Designing a minibinder against a DUF1488 protein

The target is a DUF1488 domain-containing protein from the Rhizobium/Agrobacterium group.

Target sequence: MAISFPNSARSYDETNRRVRFLGHDGMFEVRFFVSADVLAGELSQRTASVDDYLASFDALRPRIQKVAEKAYAKTRNSMIVLDLENFR

Starting binder: MKLSKEARKFIREFLKKNLEEYKKQAKDGMDKEYYEWTKKRSLKFLKKNPNISAEDRARLYLQAYGGDILELIKKGLSEEEIAEEILKLN

In silico complex, binder last:
Amino acid sequence: MAISFPNSARSYDETNRRVRFLGHDGMFEVRFFVSADVLAGELSQRTASVDDYLASFDALRPRIQKVAEKAYAKTRNSMIVLDLENFR
Amino acid sequence: MKLSKEARKFIREFLKKNLEEYKKQAKDGMDKEYYEWTKKRSLKFLKKNPNISAEDRARLYLQAYGGDILELIKKGLSEEEIAEEILKLN
Repeated sequence: MAISFPNSARSYDETNRRVRFLGHDGMFEVRFFVSADVLAGELSQRTASVDDYLASFDALRPRIQKVAEKAYAKTRNSMIVLDLENFR
Repeated sequence: MKLSKEARKFIREFLKKNLEEYKKQAKDGMDKEYYEWTKKRSLKFLKKNPNISAEDRARLYLQAYGGDILELIKKGLSEEEIAEEILKLN
């Protein structure tokens, strides 16, 4: 069953420097995180704010969701952290 | 539907293990529409599918009451108190 993303909410976790978002495998919620390092691409890290990271997420959302789907197919975990390795 | 001991144990352990993540979600505000949607879906599925595993039942129960969990966190309840409250809804 393909993963879907019916909830577009996302939030920044300052402690772990990652953005949380949710997907669904049929009935089951899957928690995803994408590292700030992935989102920092063209951002100036010396001045990047929480809002800058969230805007980057929104701009990259289709790519992030595709990578998330691929990572989920591989491990089937209910919580998955995406980092730079997943985006190569 | 009444949850088994195994499902109740999973729920308590899950809440304890994920308390900090729930606190972050509560801070970010609540998407009421999403939580109402997932509650309806999850409870309907639980009713129609009595034979799924205790773990899957526990996961769907937690999803069904995700919004309730966040509201209880906003009220300052501990993970043990939250578990007692949501398990009463059974």

Every structure and outcome here is a computed prediction, not a laboratory measurement.

1. What does the binder swap Gln25→Glu do in helix 1, where the glutamine rests against target Arg20? Prediction: The variant ranks about the same, so the starting design remains the incumbent. Glu25 forms a salt bridge with target Arg31, but the binder shifts and loses contact with target Ser11 and Asn7, which may cancel the gain.

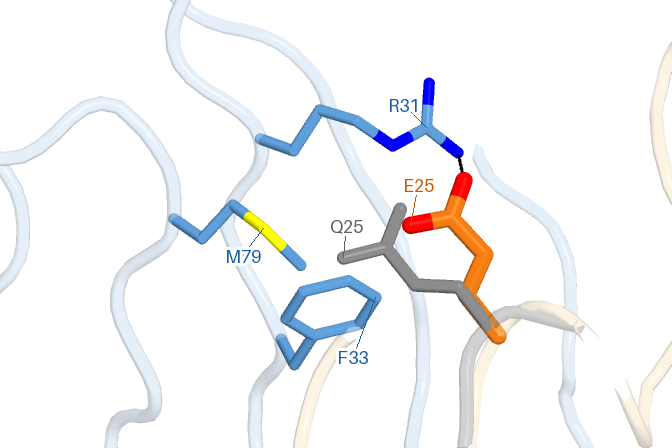
Gln25→Glu (old side chain gray, overlaid on the new pose; new side chain orange) with target Arg31, Phe33 and Met79 (blue). In every panel, a dashed line is a polar contact in that particular model; the discussion ignores those that don't recur across predictions.

2. How does Lys24→Glu + Asp28→Ser + Gln63→Asn fare, when Lys24 pairs with target Asp13, Asp28 touches target Ser11, and Gln63 hydrogen-bonds to the target backbone at Met27 and Glu29? Prediction: It ranks worse, with no reliable placement. Glu24 may repel Asp13, and the shorter Asn63 may not reach the backbone.

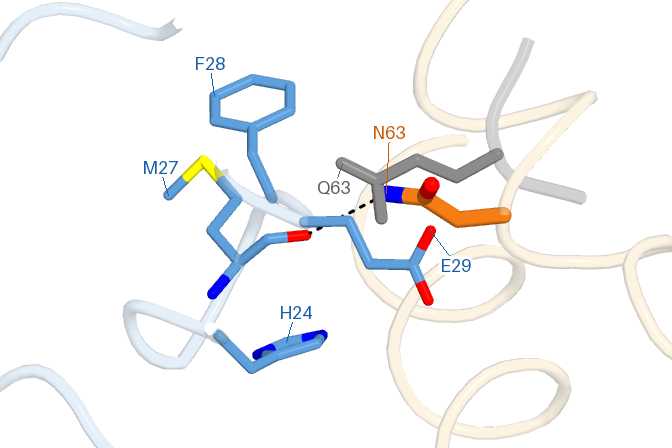
Gln63→Asn with target His24, Met27, Phe28 and Glu29.

3. What about Gln25→Leu + Tyr34→Glu + Phe45→Arg + Leu60→Phe? Gln25 touches target Arg20, Tyr34 hydrogen-bonds to target His24 and Glu29, and Phe45 and Leu60 lie against target Met27. Prediction: Modelled binding is essentially unchanged, and the incumbent stays. The binder sits differently, with Leu25 on target Met79 and Val81, and Glu34 paired with target Arg20 and Arg31, apparently an even trade.

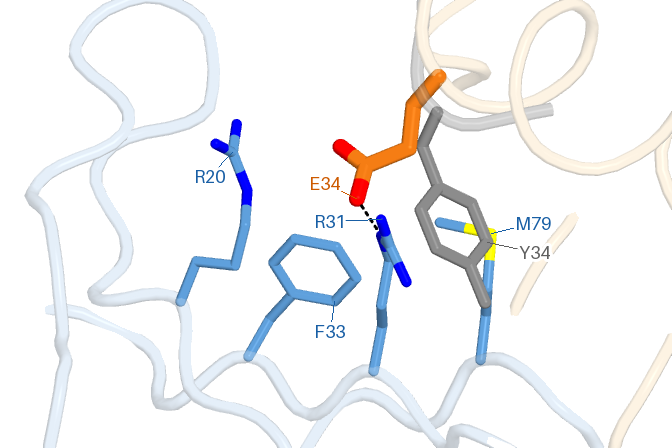
Tyr34→Glu, overlaid in the new pose, with target Arg20, Arg31, Phe33 and Met79.

4. What follows from Glu20→Lys + Lys24→Ser + Arg59→Trp + Lys88→Ala? Lys24 pairs with target Asp13, Arg59 in helix 3 touches target Phe28, and the others make no lasting contact. Prediction: The swaps are predicted to improve binding, giving a new incumbent. Trp59 nestles among target Phe28, Val30, Tyr72 and Arg76 through Ser78, Ser24 hydrogen-bonds to Asp13, and a shift brings helix 1 onto target Met79. Burying the broad indole ring plausibly helps, though no swap is tested alone.

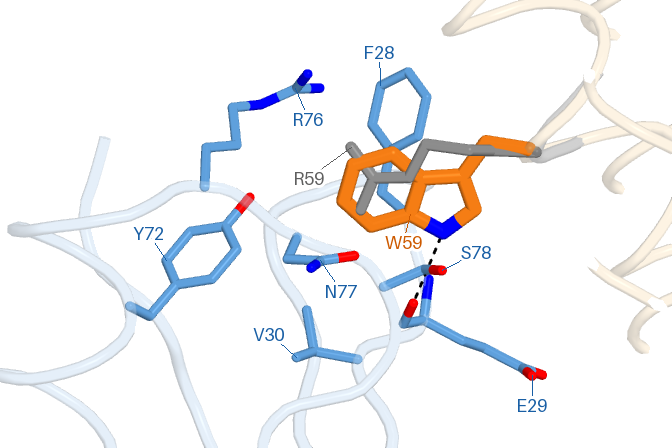
Arg59→Trp, overlaid in the new pose, with target Phe28, Val30, Tyr72 and Arg76.

5. How does Arg41→Gln play out in helix 2, where the arginine lies against target Met27? Prediction: The modelled interaction gets much weaker, and no dependable pose emerges. Glutamine may be too short to cover the methionine as arginine does.

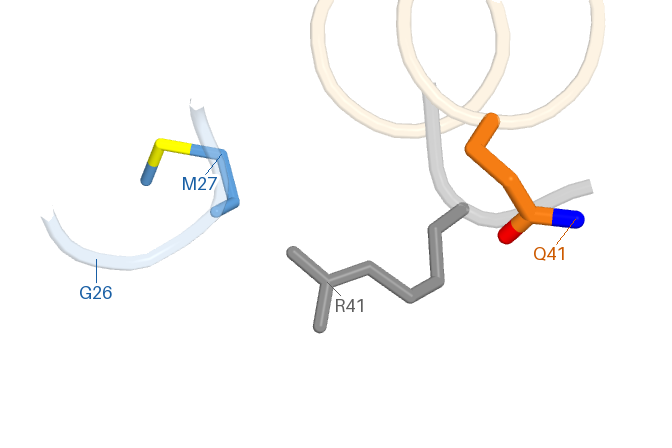
Arg41→Gln with target Gly26 and Met27.

6. What comes of Glu21→Ile + Tyr22→Asn + Gln63→His, given that Glu21 pairs with target Arg18, Tyr22 touches target Met79, and Gln63 bonds to the target backbone? Prediction: The combination is computed to be strongly unfavorable, leaving the pose uncertain. Losing a salt bridge, aromatic packing or backbone hydrogen bonds could each contribute.

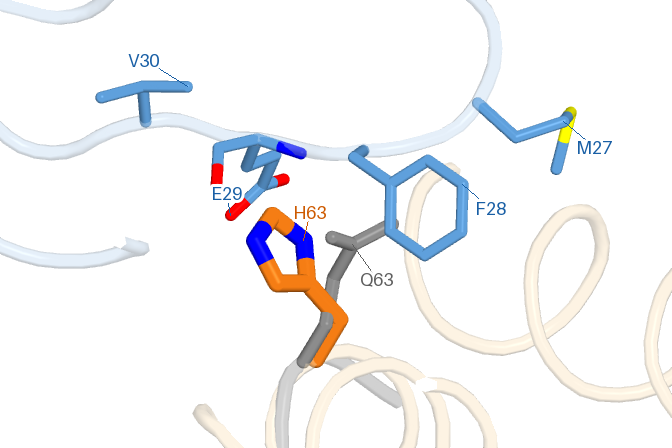
Gln63→His, overlaid on the earlier pose, with target Met27 through Val30.

7. Where does Lys20→Ser + Ser24→Trp + Asp28→Gln + Gln63→Asn rank? The old residues meet, respectively, the target's Asn16 (faintly), Asp13, Ser11 and Arg20, and backbone. Prediction: It ranks far worse, and its contacts are unresolved. Tryptophan may crowd Asp13, while neutral Gln28 cannot keep the salt bridge to target Arg20.

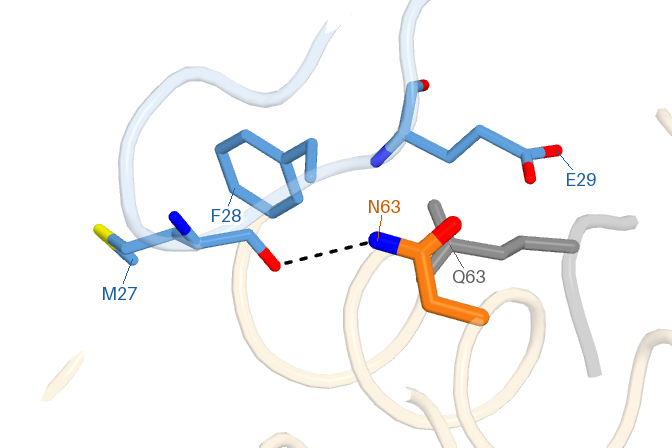
Gln63→Asn with target Met27, Phe28 and Glu29.

8. What does Leu60→Phe do alone, where the helix 3 leucine sits against target Met27 and Phe28? Prediction: It is predicted to destabilize the complex severely, with no settled pose. The rigid ring may not fit beside Trp59; variant 3 tolerates it, but with Arg59, other swaps and a different pose.

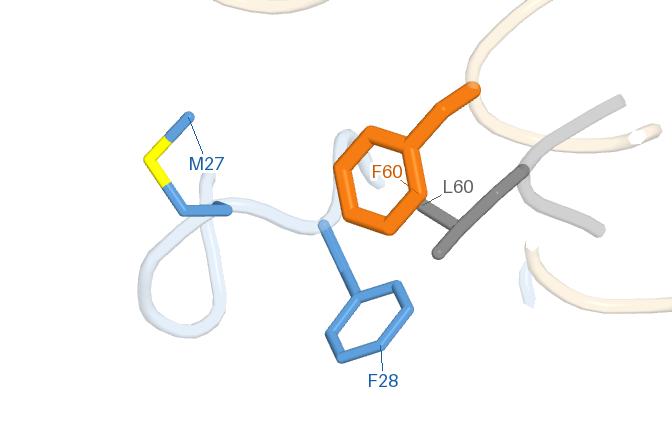
Leu60→Phe with target Met27 and Phe28.

9. And Lys20→Leu + Asp28→Glu + Met30→Arg + Arg41→Ile? Lys20 grazes target Asn16, loop residue Asp28 holds target Ser11 and Arg20, Met30 has no steady partner, and Arg41 covers target Met27. Prediction: These swaps are predicted to impair binding greatly. No trustworthy pose shows why, but variant 5 suggests that losing Arg41 could suffice.

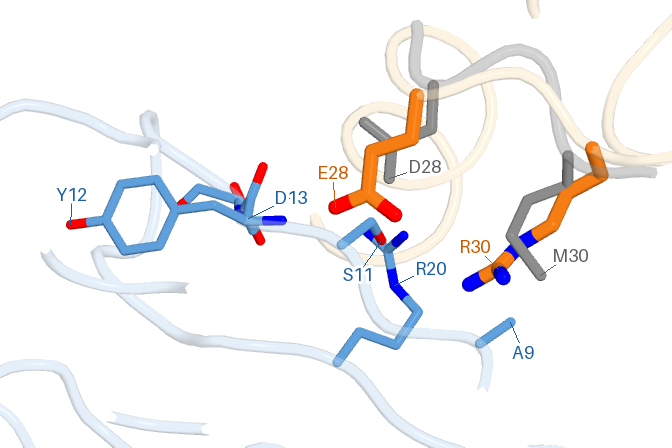
Asp28→Glu + Met30→Arg, overlaid on the earlier pose, with target Ala9, Ser11, Asp13 and Arg20.

10. What happens with Tyr34→Arg in helix 2, where the tyrosine rests on target Leu22 and hydrogen-bonds to target Glu29? Prediction: The modelled interaction gets far weaker, without a clear pose. Arginine could attract Glu29, but this arrangement seems to need the ring and its hydroxyl.

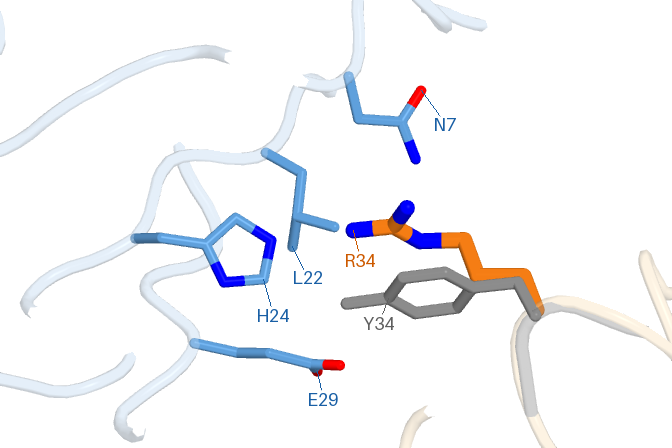
Tyr34→Arg, overlaid on the earlier pose, with target Asn7, Leu22, His24 and Glu29.

11. How does Tyr22→Glu + Met30→Pro + Arg41→Glu + Lys74→Glu compare? Tyr22 touches target Met79, Arg41 touches target Met27, and the others lack steady partners. Prediction: It ranks worse. In a shifted pose, Glu22 pairs with target Arg20 and Pro30 meets target Asn7, but Glu41 only brushes Met27 and binder Asp28 loses its salt bridge. Thinner packing on both target methionines may outweigh the gains.

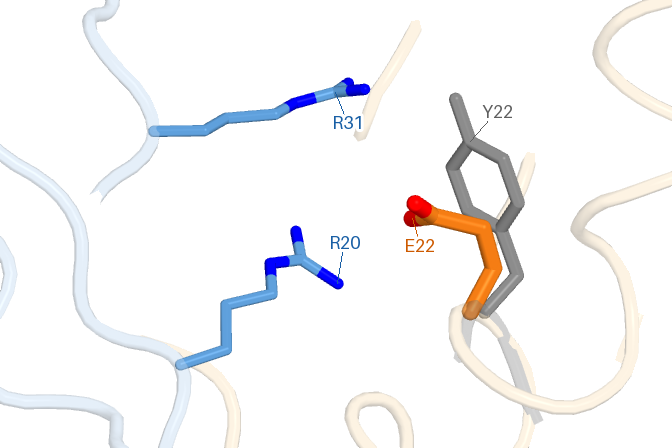
Tyr22→Glu, overlaid in the new pose, with target Arg20 and Arg31.

12. What is the effect of Phe14→Tyr in helix 1, whose ring lies on target Met79? Prediction: The swap is computed to be highly unfavorable, and the binder cannot be placed reliably. The added hydroxyl may be buried without a hydrogen-bond partner.

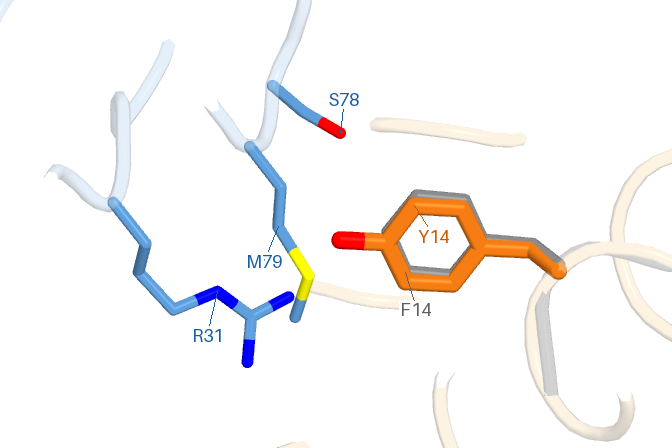
Phe14→Tyr, overlaid on the earlier pose, with target Arg31, Ser78 and Met79.

13. What about Asp28→Gln + Arg41→Met + Asp56→Trp + Gln63→Asn? The aspartates pair with target Arg20 and Arg76 respectively, while Arg41 and Gln63 contact target Met27. Prediction: The variant is predicted to destabilize the complex greatly and has no convincing pose. Removing both salt bridges may contribute, though the swaps cannot be separated.

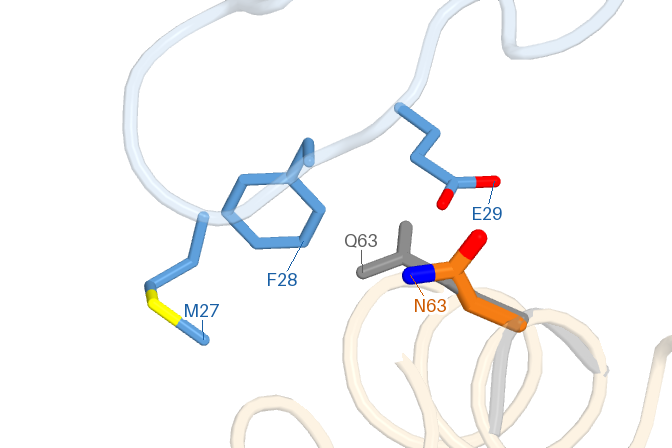
Gln63→Asn, overlaid on the earlier pose, with target Met27, Phe28 and Glu29.

14. How does Lys20→His fare in helix 1, where the lysine scarcely reaches target Asn16? Prediction: The modelled interaction gets stronger, and this variant becomes the incumbent. His20 hydrogen-bonds to Asn16, and binder Glu21 gains contact with target Met79. The compact ring probably positions a bonding group better than flexible lysine does here.

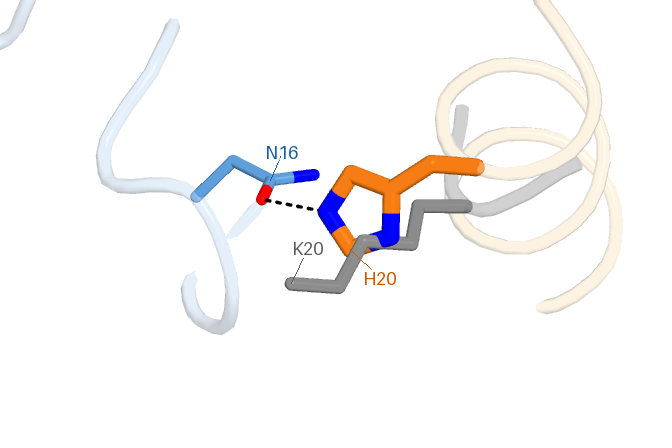
Lys20→His with target Asn16.

15. What results from His20→Lys + Gln25→Glu + Gly66→Ser? His20 bonds to target Asn16, Gln25 touches target Arg20, and Gly66 in helix 3 has no steady contact. Prediction: The set is predicted to improve binding greatly and becomes the incumbent. Glu25 keeps the Arg20 contact while pairing with target Arg31, which Ser66 grazes. Lys20 rests on Asn16, near the like charge of target Arg18. The salt bridge may help, yet Gln25→Glu alone is neutral in variant 1 and His20→Lys reverses a gain, so context seems to matter.

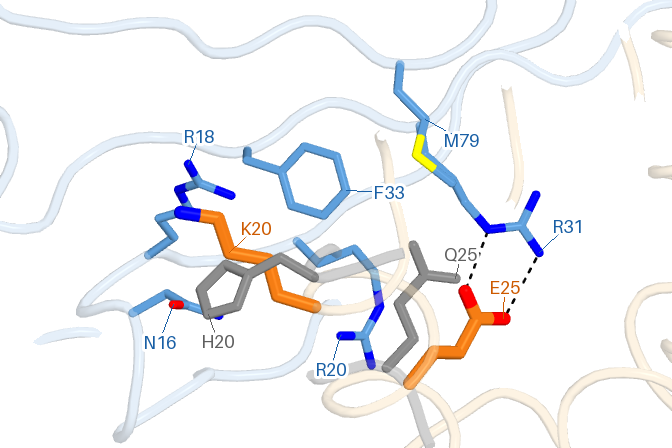
Gln25→Glu + His20→Lys with target Asn16, Arg18, Arg20 and Arg31.

16. What does Glu21→Gln + Thr38→Asn + Phe45→Tyr + Gln63→Lys do? Glu21 pairs with target Arg18, Thr38 hydrogen-bonds to target Glu29, Phe45 touches target Met27, and Gln63 bonds to the target backbone. Prediction: It ranks far worse, with no reliable pose. Disturbing several polar contacts at once is a likely cause.

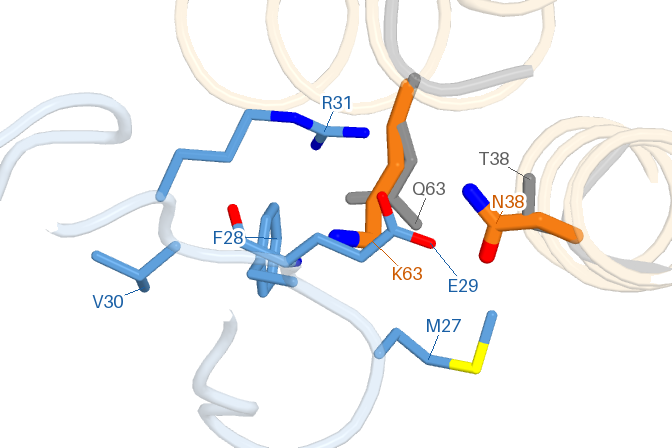
Gln63→Lys + Thr38→Asn, overlaid on the earlier pose, with target Met27 through Arg31.

The best design is variant 15, predicted to bind far better than the start. It carries Glu20→Lys + Lys24→Ser + Gln25→Glu + Arg59→Trp + Gly66→Ser + Lys88→Ala.

Final binder: MKLSKEARKFIREFLKKNLKEYKSEAKDGMDKEYYEWTKKRSLKFLKKNPNISAEDRAWLYLQAYSGDILELIKKGLSEEEIAEEILALN

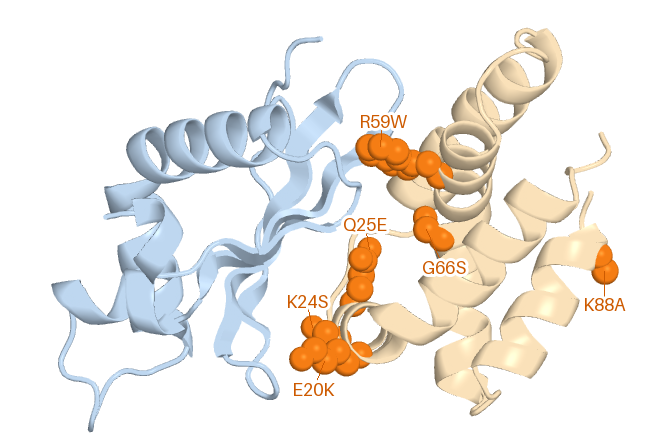
The final complex, with the target pale blue, the binder pale orange and changed side chains as orange spheres.

What does this target want from a binder? The predictions favor close packing on two patches. Binder Arg41, Phe45, Trp59 and Leu60 cover target Met27 and Phe28, with the large aromatic at 59 also reaching target Val30 and Tyr72. Binder Phe14 and Tyr22 lay rings against target Met79.

Around these patches, the favored design sets acids opposite arginines: binder Glu21, Glu25 and Asp56 against target Arg18, Arg31 and Arg76. Hydrogen bonds join binder Ser24 and Asp28 to target Asp13 and Ser11, binder Tyr34 and Thr38 to target Glu29, and binder Gln63 to the target backbone.

In this pose, the predictions most clearly disfavor Phe14→Tyr, Tyr34→Arg, Arg41→Gln and Leu60→Phe, each very costly alone. Every variant replacing Gln63 also ranks worse, though always with other swaps present.